The target was a DUF306 domain-containing protein from Branchiibius. Its binding site spread across several strands and the neighboring loops, and included the end of the chain.

Target sequence: MTDGFKPYEEPTADVVGALNGRSFVSSTVTGHDLVADSSISLSFEDGRLAARPGCNNYSGPVAVTDGKIAWSGPAISTRMACSEELMAQDDWFSQLLTDGAELSVGDNALTLTAGDVTLEFSELQPQDEV

Starting binder, a nanobody (VHH): EVQLLESGGGLVQPGGSLRLSCAASGRISSSLRMAWFRQAPGKERELVSEIARGSPIRYADSVKGRFTISRDNSKNTLYLQMNSLKPEDTAVYYCNALAWVRGELGDYWGQGTLVTVSS

Co-folded model of the target and the binder:
């Protein structure tokens, strides 16, 4: 009887690979208040995430372990100045991914859950590009 | 790889207009964000306007109602229409793009174009 450790056998590629080429924007956030009229954007490519939680863009490799997505290496960021509230939102979201969040991926949706916080995202279609 | 080249800067009187262009090599339609920044002498570089995926177009408060950002994908060109120009708009204007290149997010900048608003 194998009692299982499969904590890191086929690590990141299957789940993160399914996200490659896809982009999402926050739709409903509970357990935390986003700055008014702001949103969180996510873009996945080749095992990396680029996130815009409010002000700056953060990018780095990500991995999913035991159903949780987290930064798996250093994330680098742009250095724009925005309001203190948006900059704090950046820090909050980047820390959430440093700690790890439960990941659920739907057909056109993505959900992150961390403690009492739930972030629901809707997928962006190709024609939503700027 | 994305390369950005600005043009359209110059000397203009207060109240005048200019249109800046940023020609991109590569596919700007795949970018996450394209933006105009400016830097006045002795000041930090600041965001003027941006187009970002999944977000409404954003403008700095100091330019709202006077500046309009737009993009022409058929020409791989980002524009900034600048109306009702004021002396405080004097700066070097930079085009900026964030885009995926071979699985990495690149942060690309042009060399800048000088705008001088003076009577």
């Amino acid at each position: 009887m194998t009692d299982g450790f499969k904590p890191y056998e086929e690590p990141t590629a299957d789940v993160v690979g399914a996200l490659n080429g896809r982009s999402f924007v926050s739709s409903t956030v509970t357990g935390h208040d986003l700055v008014a009229d702001s949103s969180i954007s996510l873009s996945f490519e080749d095992g990396r995430l680029a996130a815009r939680p409010g002000c700056n863009n953060y990018s780095g490799p990500v991995a999913v372990t035991d159903g949780k997505i987290a930064w798996s290496g250093p994330a680098i960021s742009t250095r724009m100045a925005c309001s203190e509230e948006l900059m704090a939102q950046d820090d909050w979201f980047s820390q959430l991914l440093t700690d790890g969040a439960e990941l659920s991926v739907g057909d056109n949706a993505l959900t992150l859950t961390a403690g009492d916080v739930t972030l629901e995202f809707s997928e962006l279609q190709p024609q939503d590009e700027v | 790889e994305v390369q950005l080249l600005e043009s359209g800067g110059g000397l203009v009187q207060p109240g005048g207009s200019l249109r800046l262009s940023c020609a991109a090599s590569g596919r700007i339609s795949s970018s996450l964000r394209m933006a105009w920044f400016r830097q006045a002498p002795g000041k930090e570089r600041e965001l003027v306007s941006e187009i970002a995926r999944g977000s409404p177009i954003r403008y700095a408060d100091s330019v709202k109602g006077r500046f309009t950002i737009s993009r022409d994908n058929s020409k791989n060109t980002l524009y900034l229409q600048m109306n009702s120009l004021k002396p405080e708009d004097t700066a070097v204007y930079y085009c900026n793009a964030l885009a995926w290149v071979r699985g990495e997010l690149g942060d690309y900048w042009g060399q800048g174009t000088l705008v001088t608003v003076s009577s």

Residues are numbered sequentially along each chain, not by an antibody scheme. All structures and effects described here were computed, and none was confirmed by experiment.

At the start, binder Trp100 in CDR3 lay against target Ser43, Glu45, Arg48, Leu49 and Ala50, and hydrogen-bonded to Ser43. Binder Glu50 formed a salt bridge with target Arg52, while the framework residues Phe37 and Leu47 rested on target Met80. Each variant was compared with the template, meaning the best design up to that point.

## Ala52→Ile

Binder Ala52, in CDR2, only grazed target Arg52 and Val130. Scored against the target, the Ala52→Ile variant showed a large loss in predicted affinity, and the starting design remained the template. No reliable pose emerged, so the new contacts were unknown. A residue with few contacts may still have little room around it, and the branched isoleucine probably needed more than was available.

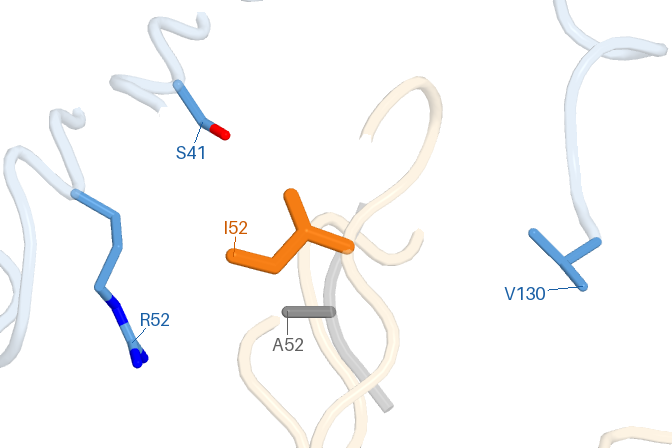
Ala52→Ile beside target Ser41, Arg52 and Val130, with the old side chain in gray, the new one in orange and the target's residues in blue. The close-ups each come from a single predicted structure, whose polar contacts are dashed; only those that persist from model to model count as bonds in the text.

## Leu98→Tyr

Binder Leu98, in CDR3, packed against target Asn57 and Thr78. Under Leu98→Tyr, predicted affinity moved downward, and the swap was dropped. Tyrosine reached Asn57 but no longer Thr78. Elsewhere, binder Met34 gained contact with target Val130, and binder Arg53 lost its backbone hydrogen bond with target Ser41. The broad ring may have fitted less well than leucine and nudged the binder out of position.

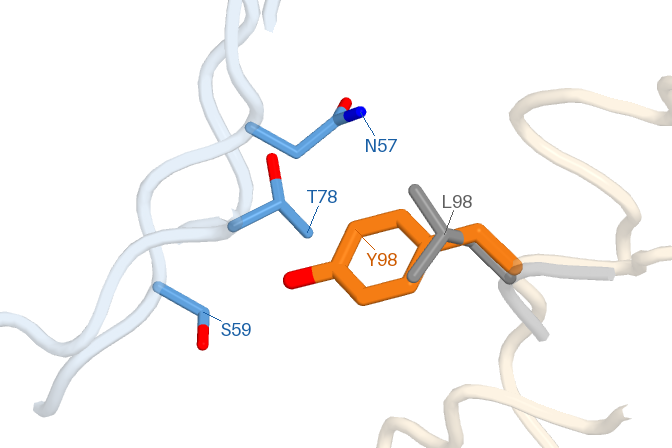
Leu98→Tyr with target Asn57, Ser59 and Thr78.

## Ser30→Arg

Binder Ser30, in CDR1, had no consistent contact with the target. The Ser30→Arg variant gained predicted affinity and became the template. The arginine only brushed target Glu129, too little to explain the gain by packing. Because the target's tail was acidic, longer-range attraction to the new positive charge was a plausible contribution.

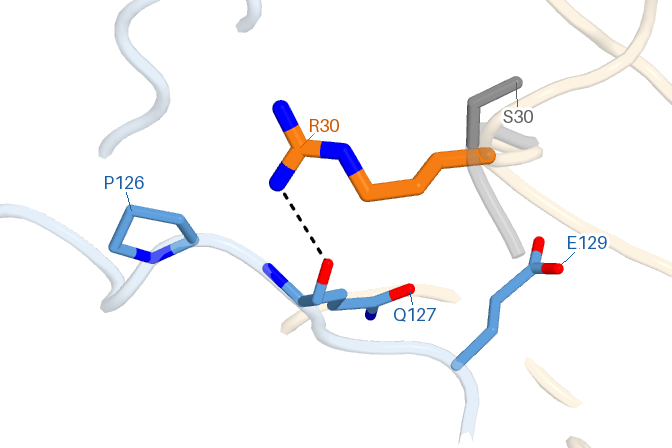
Ser30→Arg with target Pro126, Gln127 and Glu129.

## Leu105→Ala

In the new template, binder Leu105 of CDR3 rested on target Ser59. Leu105→Ala was predicted to strongly disfavor complex formation and was not kept. The variant could not be placed on the target with confidence. Trimming leucine to a methyl group probably removed nonpolar surface that covered this part of the strand or supported the loop.

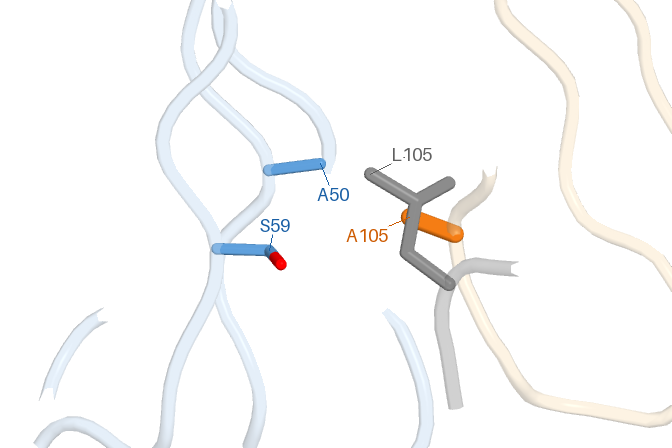
Leu105→Ala with target Ala50 and Ser59.

## Arg33→Lys

Binder Arg33, in CDR1, lightly touched target Met80. With Arg33→Lys swapped in, the design ended up a much weaker binder in the prediction, so arginine stayed. Lysine made no stable target contact, and binder Leu47 came away from Met80. Since both side chains are positive, the result suggested a role for arginine's shape or hydrogen-bonding pattern, although the contacts did not account for so large a loss.

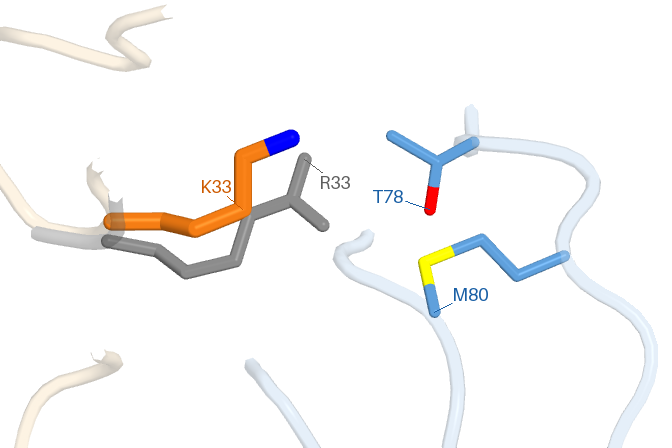
Arg33→Lys with target Thr78 and Met80.

## Ser29→Met

Binder Ser29, also in CDR1, made glancing contact with target Glu129. Given Ser29→Met, predicted binding dropped sharply, and the template was unchanged. Methionine touched Glu129 just as faintly, and binder Leu47 again lost target Met80. These small changes left the drop largely unexplained. A small polar residue may have suited the loop, and its charged neighbor on the target, better than a long nonpolar one.

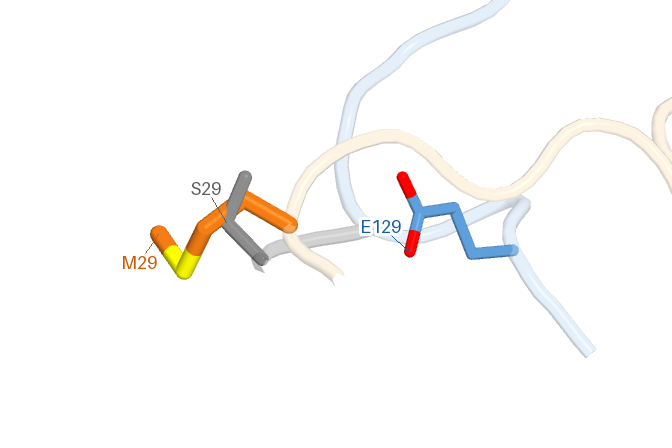
Ser29→Met with target Glu129.

## Leu105→Pro

This swap returned to the CDR3 leucine that lay on target Ser59. Against the target, the Leu105→Pro variant showed a large loss of computed affinity and was discarded. As with alanine, there was no trustworthy pose. Both replacements lacked leucine's reach, which pointed to a need for its bulk. Proline also restricts the backbone and removes an amide hydrogen, so it may have distorted the loop as well.

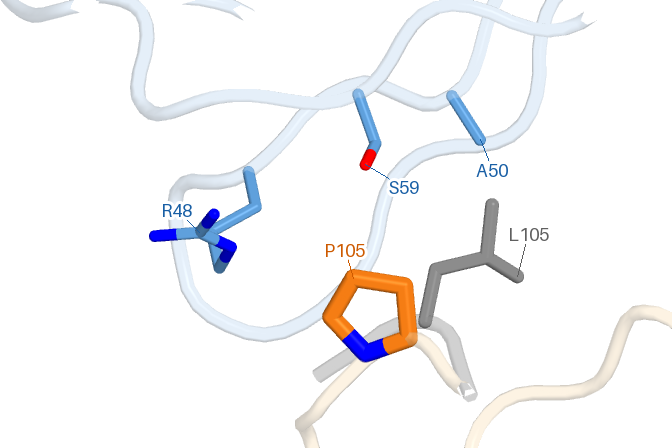
Leu105→Pro, laid onto the earlier design's pose, with target Arg48, Ala50 and Ser59.

## Leu98→Met

Binder Leu98 still sat against target Asn57 and Thr78. Under Leu98→Met, modelled affinity moved downward, and leucine was retained. Methionine packed against the same two residues, so the contacts alone did not explain the loss. Leucine's compact, branched shape may have filled the space better than a flexible chain, which gives up more freedom on binding.

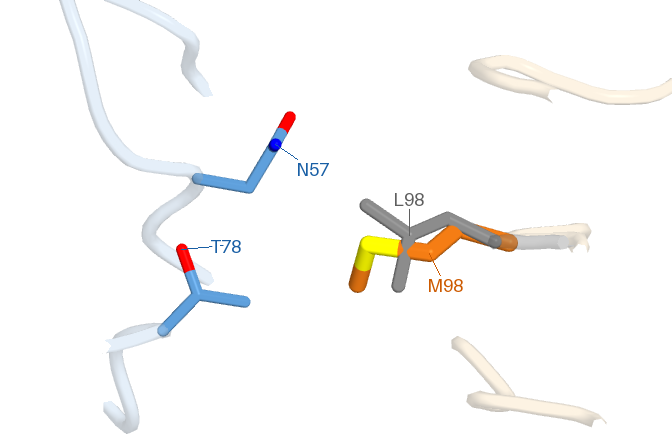
Leu98→Met with target Asn57 and Thr78.

## Gly54→Gln

Binder Gly54, in CDR2, skimmed target Val25, Ser39, Ser41 and Leu124. The Gly54→Gln variant lost a great deal of predicted affinity and was set aside. Its position on the target was too uncertain to read contacts from. Glycine lets a backbone approach a surface closely and adopt angles that other residues resist, and glutamine could have interfered with either property.

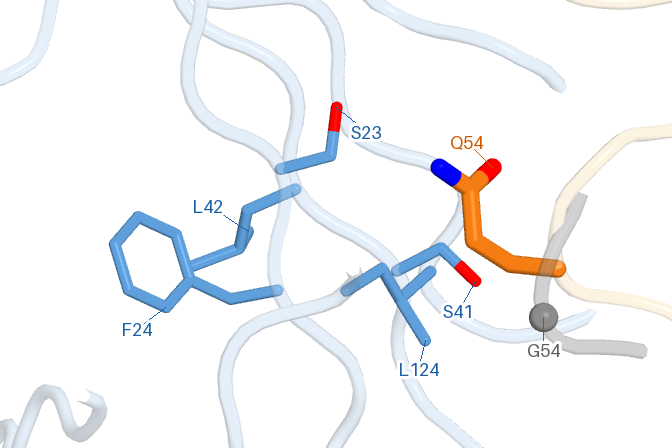
Gly54→Gln with target Ser23, Phe24, Ser41, Leu42 and Leu124.

## Asp107→Tyr

Binder Asp107, late in CDR3, had only marginal contact with target Thr78. Asp107→Tyr was predicted to disfavor complex formation by a wide margin and was not carried forward. Yet tyrosine packed on Thr78, and binder Arg58 gained a hydrogen bond to the backbone of target Cys55. More contacts did not mean a better design. The ring may have disturbed the loop in a way those contacts did not reveal.

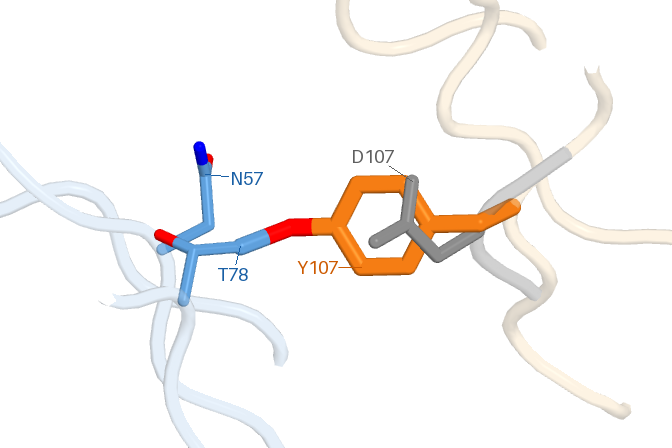
Asp107→Tyr with target Asn57 and Thr78.

## Leu98→Phe

Here phenylalanine replaced the CDR3 leucine that packed on target Asn57 and Thr78. With Leu98→Phe, the design was predicted to be a far weaker binder, and the template stood. No dependable pose was found. Together with tyrosine and methionine, this suggested that the position depended on leucine's particular shape, beyond simple hydrophobicity. Why phenylalanine fared worse than tyrosine was unclear.

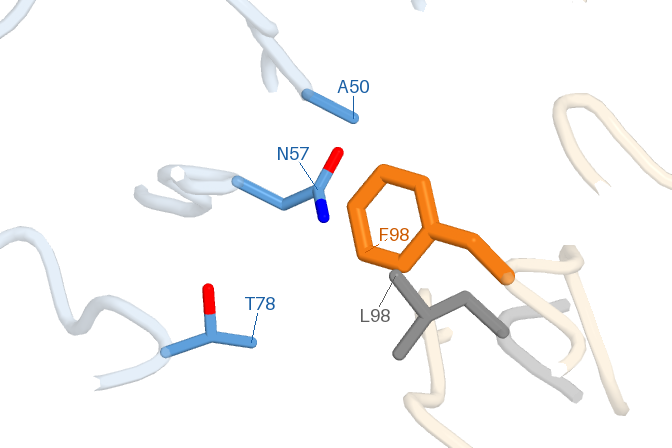
Leu98→Phe with target Ala50, Asn57 and Thr78.

## Arg53→Leu

Binder Arg53, in CDR2, hydrogen-bonded to target Ser23 and to the backbone of target Gln125, and made a backbone hydrogen bond with target Ser41. Given Arg53→Leu, predicted binding rose, and this variant, which also carried Arg30, became the template.

Leucine gave up those bonds and packed against target Ser23, Leu124 and Glu129. Binder Ser31 gained contact with target Val130, while binder Leu47 lost target Met80. Exposed hydrogen bonds compete with water and often yield little, so covering the nonpolar Leu124 was probably worth more.

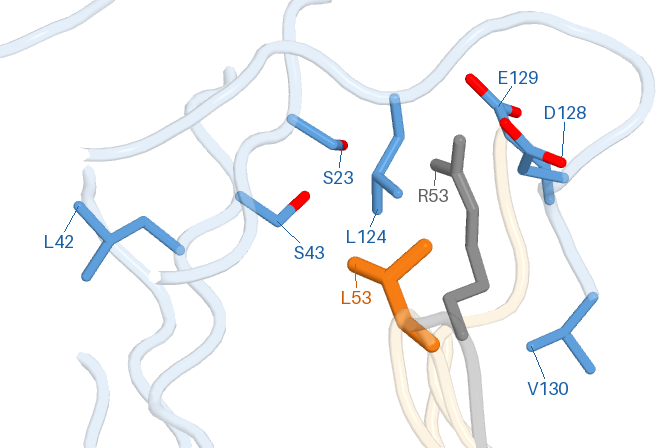
Arg53→Leu with target residues including Ser23, Leu124, Glu129 and Val130.

## Arg33→Gly

In this template, binder Arg33 of CDR1 grazed target Thr78 and Met80. The Arg33→Gly variant showed a loss in predicted affinity against the target and was dropped. Glycine had no lasting target contact, although binder Ala52 now packed on target Arg52. As with lysine, the result hinted that arginine did more than its faint contacts implied, perhaps by supporting nearby binder residues.

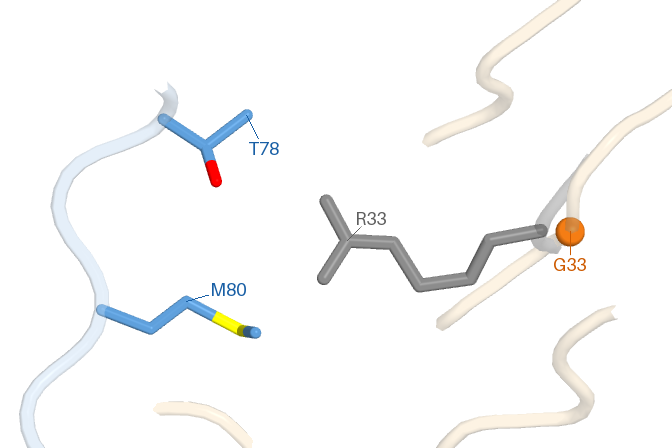
Arg33→Gly with target Thr78 and Met80.

## Gly54→Ile

Binder Gly54 in CDR2 now made a backbone hydrogen bond with target Ser39. Under Gly54→Ile, computed affinity moved steeply downward, so glycine stayed. Isoleucine packed on target Val25 and Ser41, but the hydrogen bond was gone. Binder Ser31 and Ile51 also lost target Val130, and binder Leu53 lost target Glu129. With both a polar and a nonpolar replacement faring badly, the likely problem was having a side chain here at all.

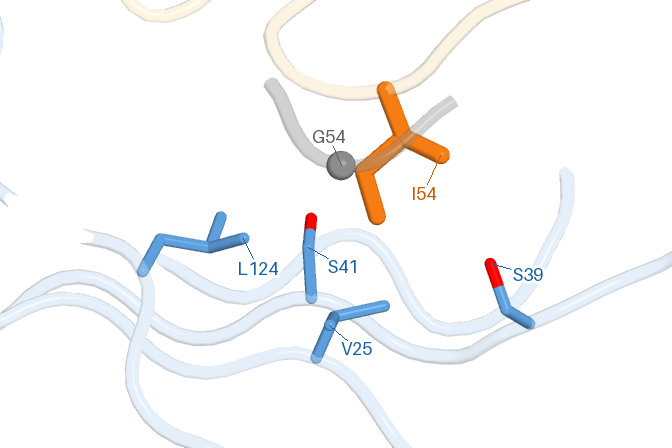
Gly54→Ile with target Val25, Ser39, Ser41 and Leu124.

## Asp107→Asn

Binder Asp107 in CDR3 still only brushed target Thr78. The Asp107→Asn variant roughly kept its predicted affinity and did not replace the template. Asparagine made the same faint contact. Because it resembles aspartate in size but is neutral, the negative charge seemed dispensable, and the earlier loss with tyrosine more likely came from bulk.

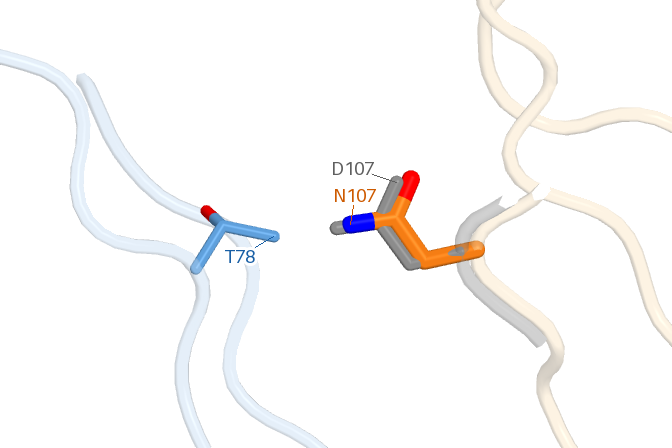
Asp107→Asn with target Thr78.

## The resulting design

The best design overall carried Ser30→Arg and Arg53→Leu. It had a confidently modelled interface and was predicted to bind far better than the starting nanobody.

Final sequence: EVQLLESGGGLVQPGGSLRLSCAASGRISRSLRMAWFRQAPGKERELVSEIALGSPIRYADSVKGRFTISRDNSKNTLYLQMNSLKPEDTAVYYCNALAWVRGELGDYWGQGTLVTVSS

In this complex, binder Arg30 did much more than when it was introduced. It formed a salt bridge with target Glu45, hydrogen-bonded to target Ser23, Ser43 and the backbone of Phe44, and packed on target Gly21. Removing Arg53 may have freed room near Ser23 for it, but Leu53 was never tried without Arg30.

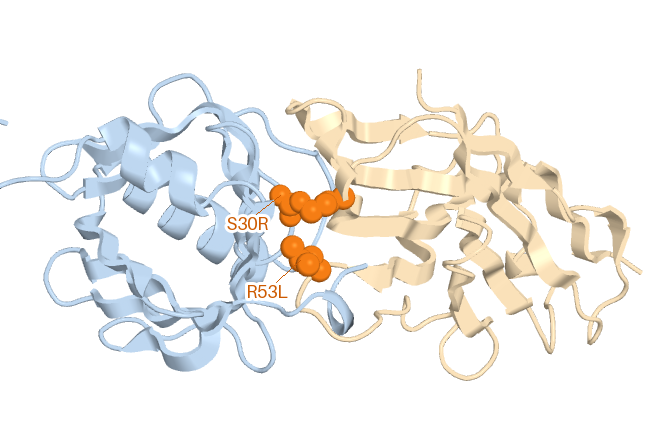
The whole final complex, with the target in pale blue, the binder in pale orange and the side chains that differ from the start as orange spheres.

## What the predictions favored

The predictions favored a long, positive side chain at binder position 30, within reach of target Glu45, and a nonpolar one at position 53, against target Leu124. They favored glycine at binder position 54, alanine over isoleucine at 52, and leucine at both 98 and 105, facing target Asn57 and Ser59 respectively. Binder Ser29 and Arg33 were worth keeping despite their sparse contacts, and position 107 accepted either aspartate or asparagine.

Other modelled contacts were never tested by a swap. Binder Trp100 covered the target strands around Ser43 and Ala50, and binder Glu50 paired with target Arg52. Binder Ser31, Met34, Ile51 and Arg71 gathered around the target's terminal Val130, with Arg71 also hydrogen-bonding to the tail's backbone.

The changes to avoid were added bulk at binder positions 29, 52 and 54, aromatic rings at 98 and 107, and shorter side chains at 33 and 105. On this target, the predictions favored a close fit of shape and chemistry over simply adding contacts.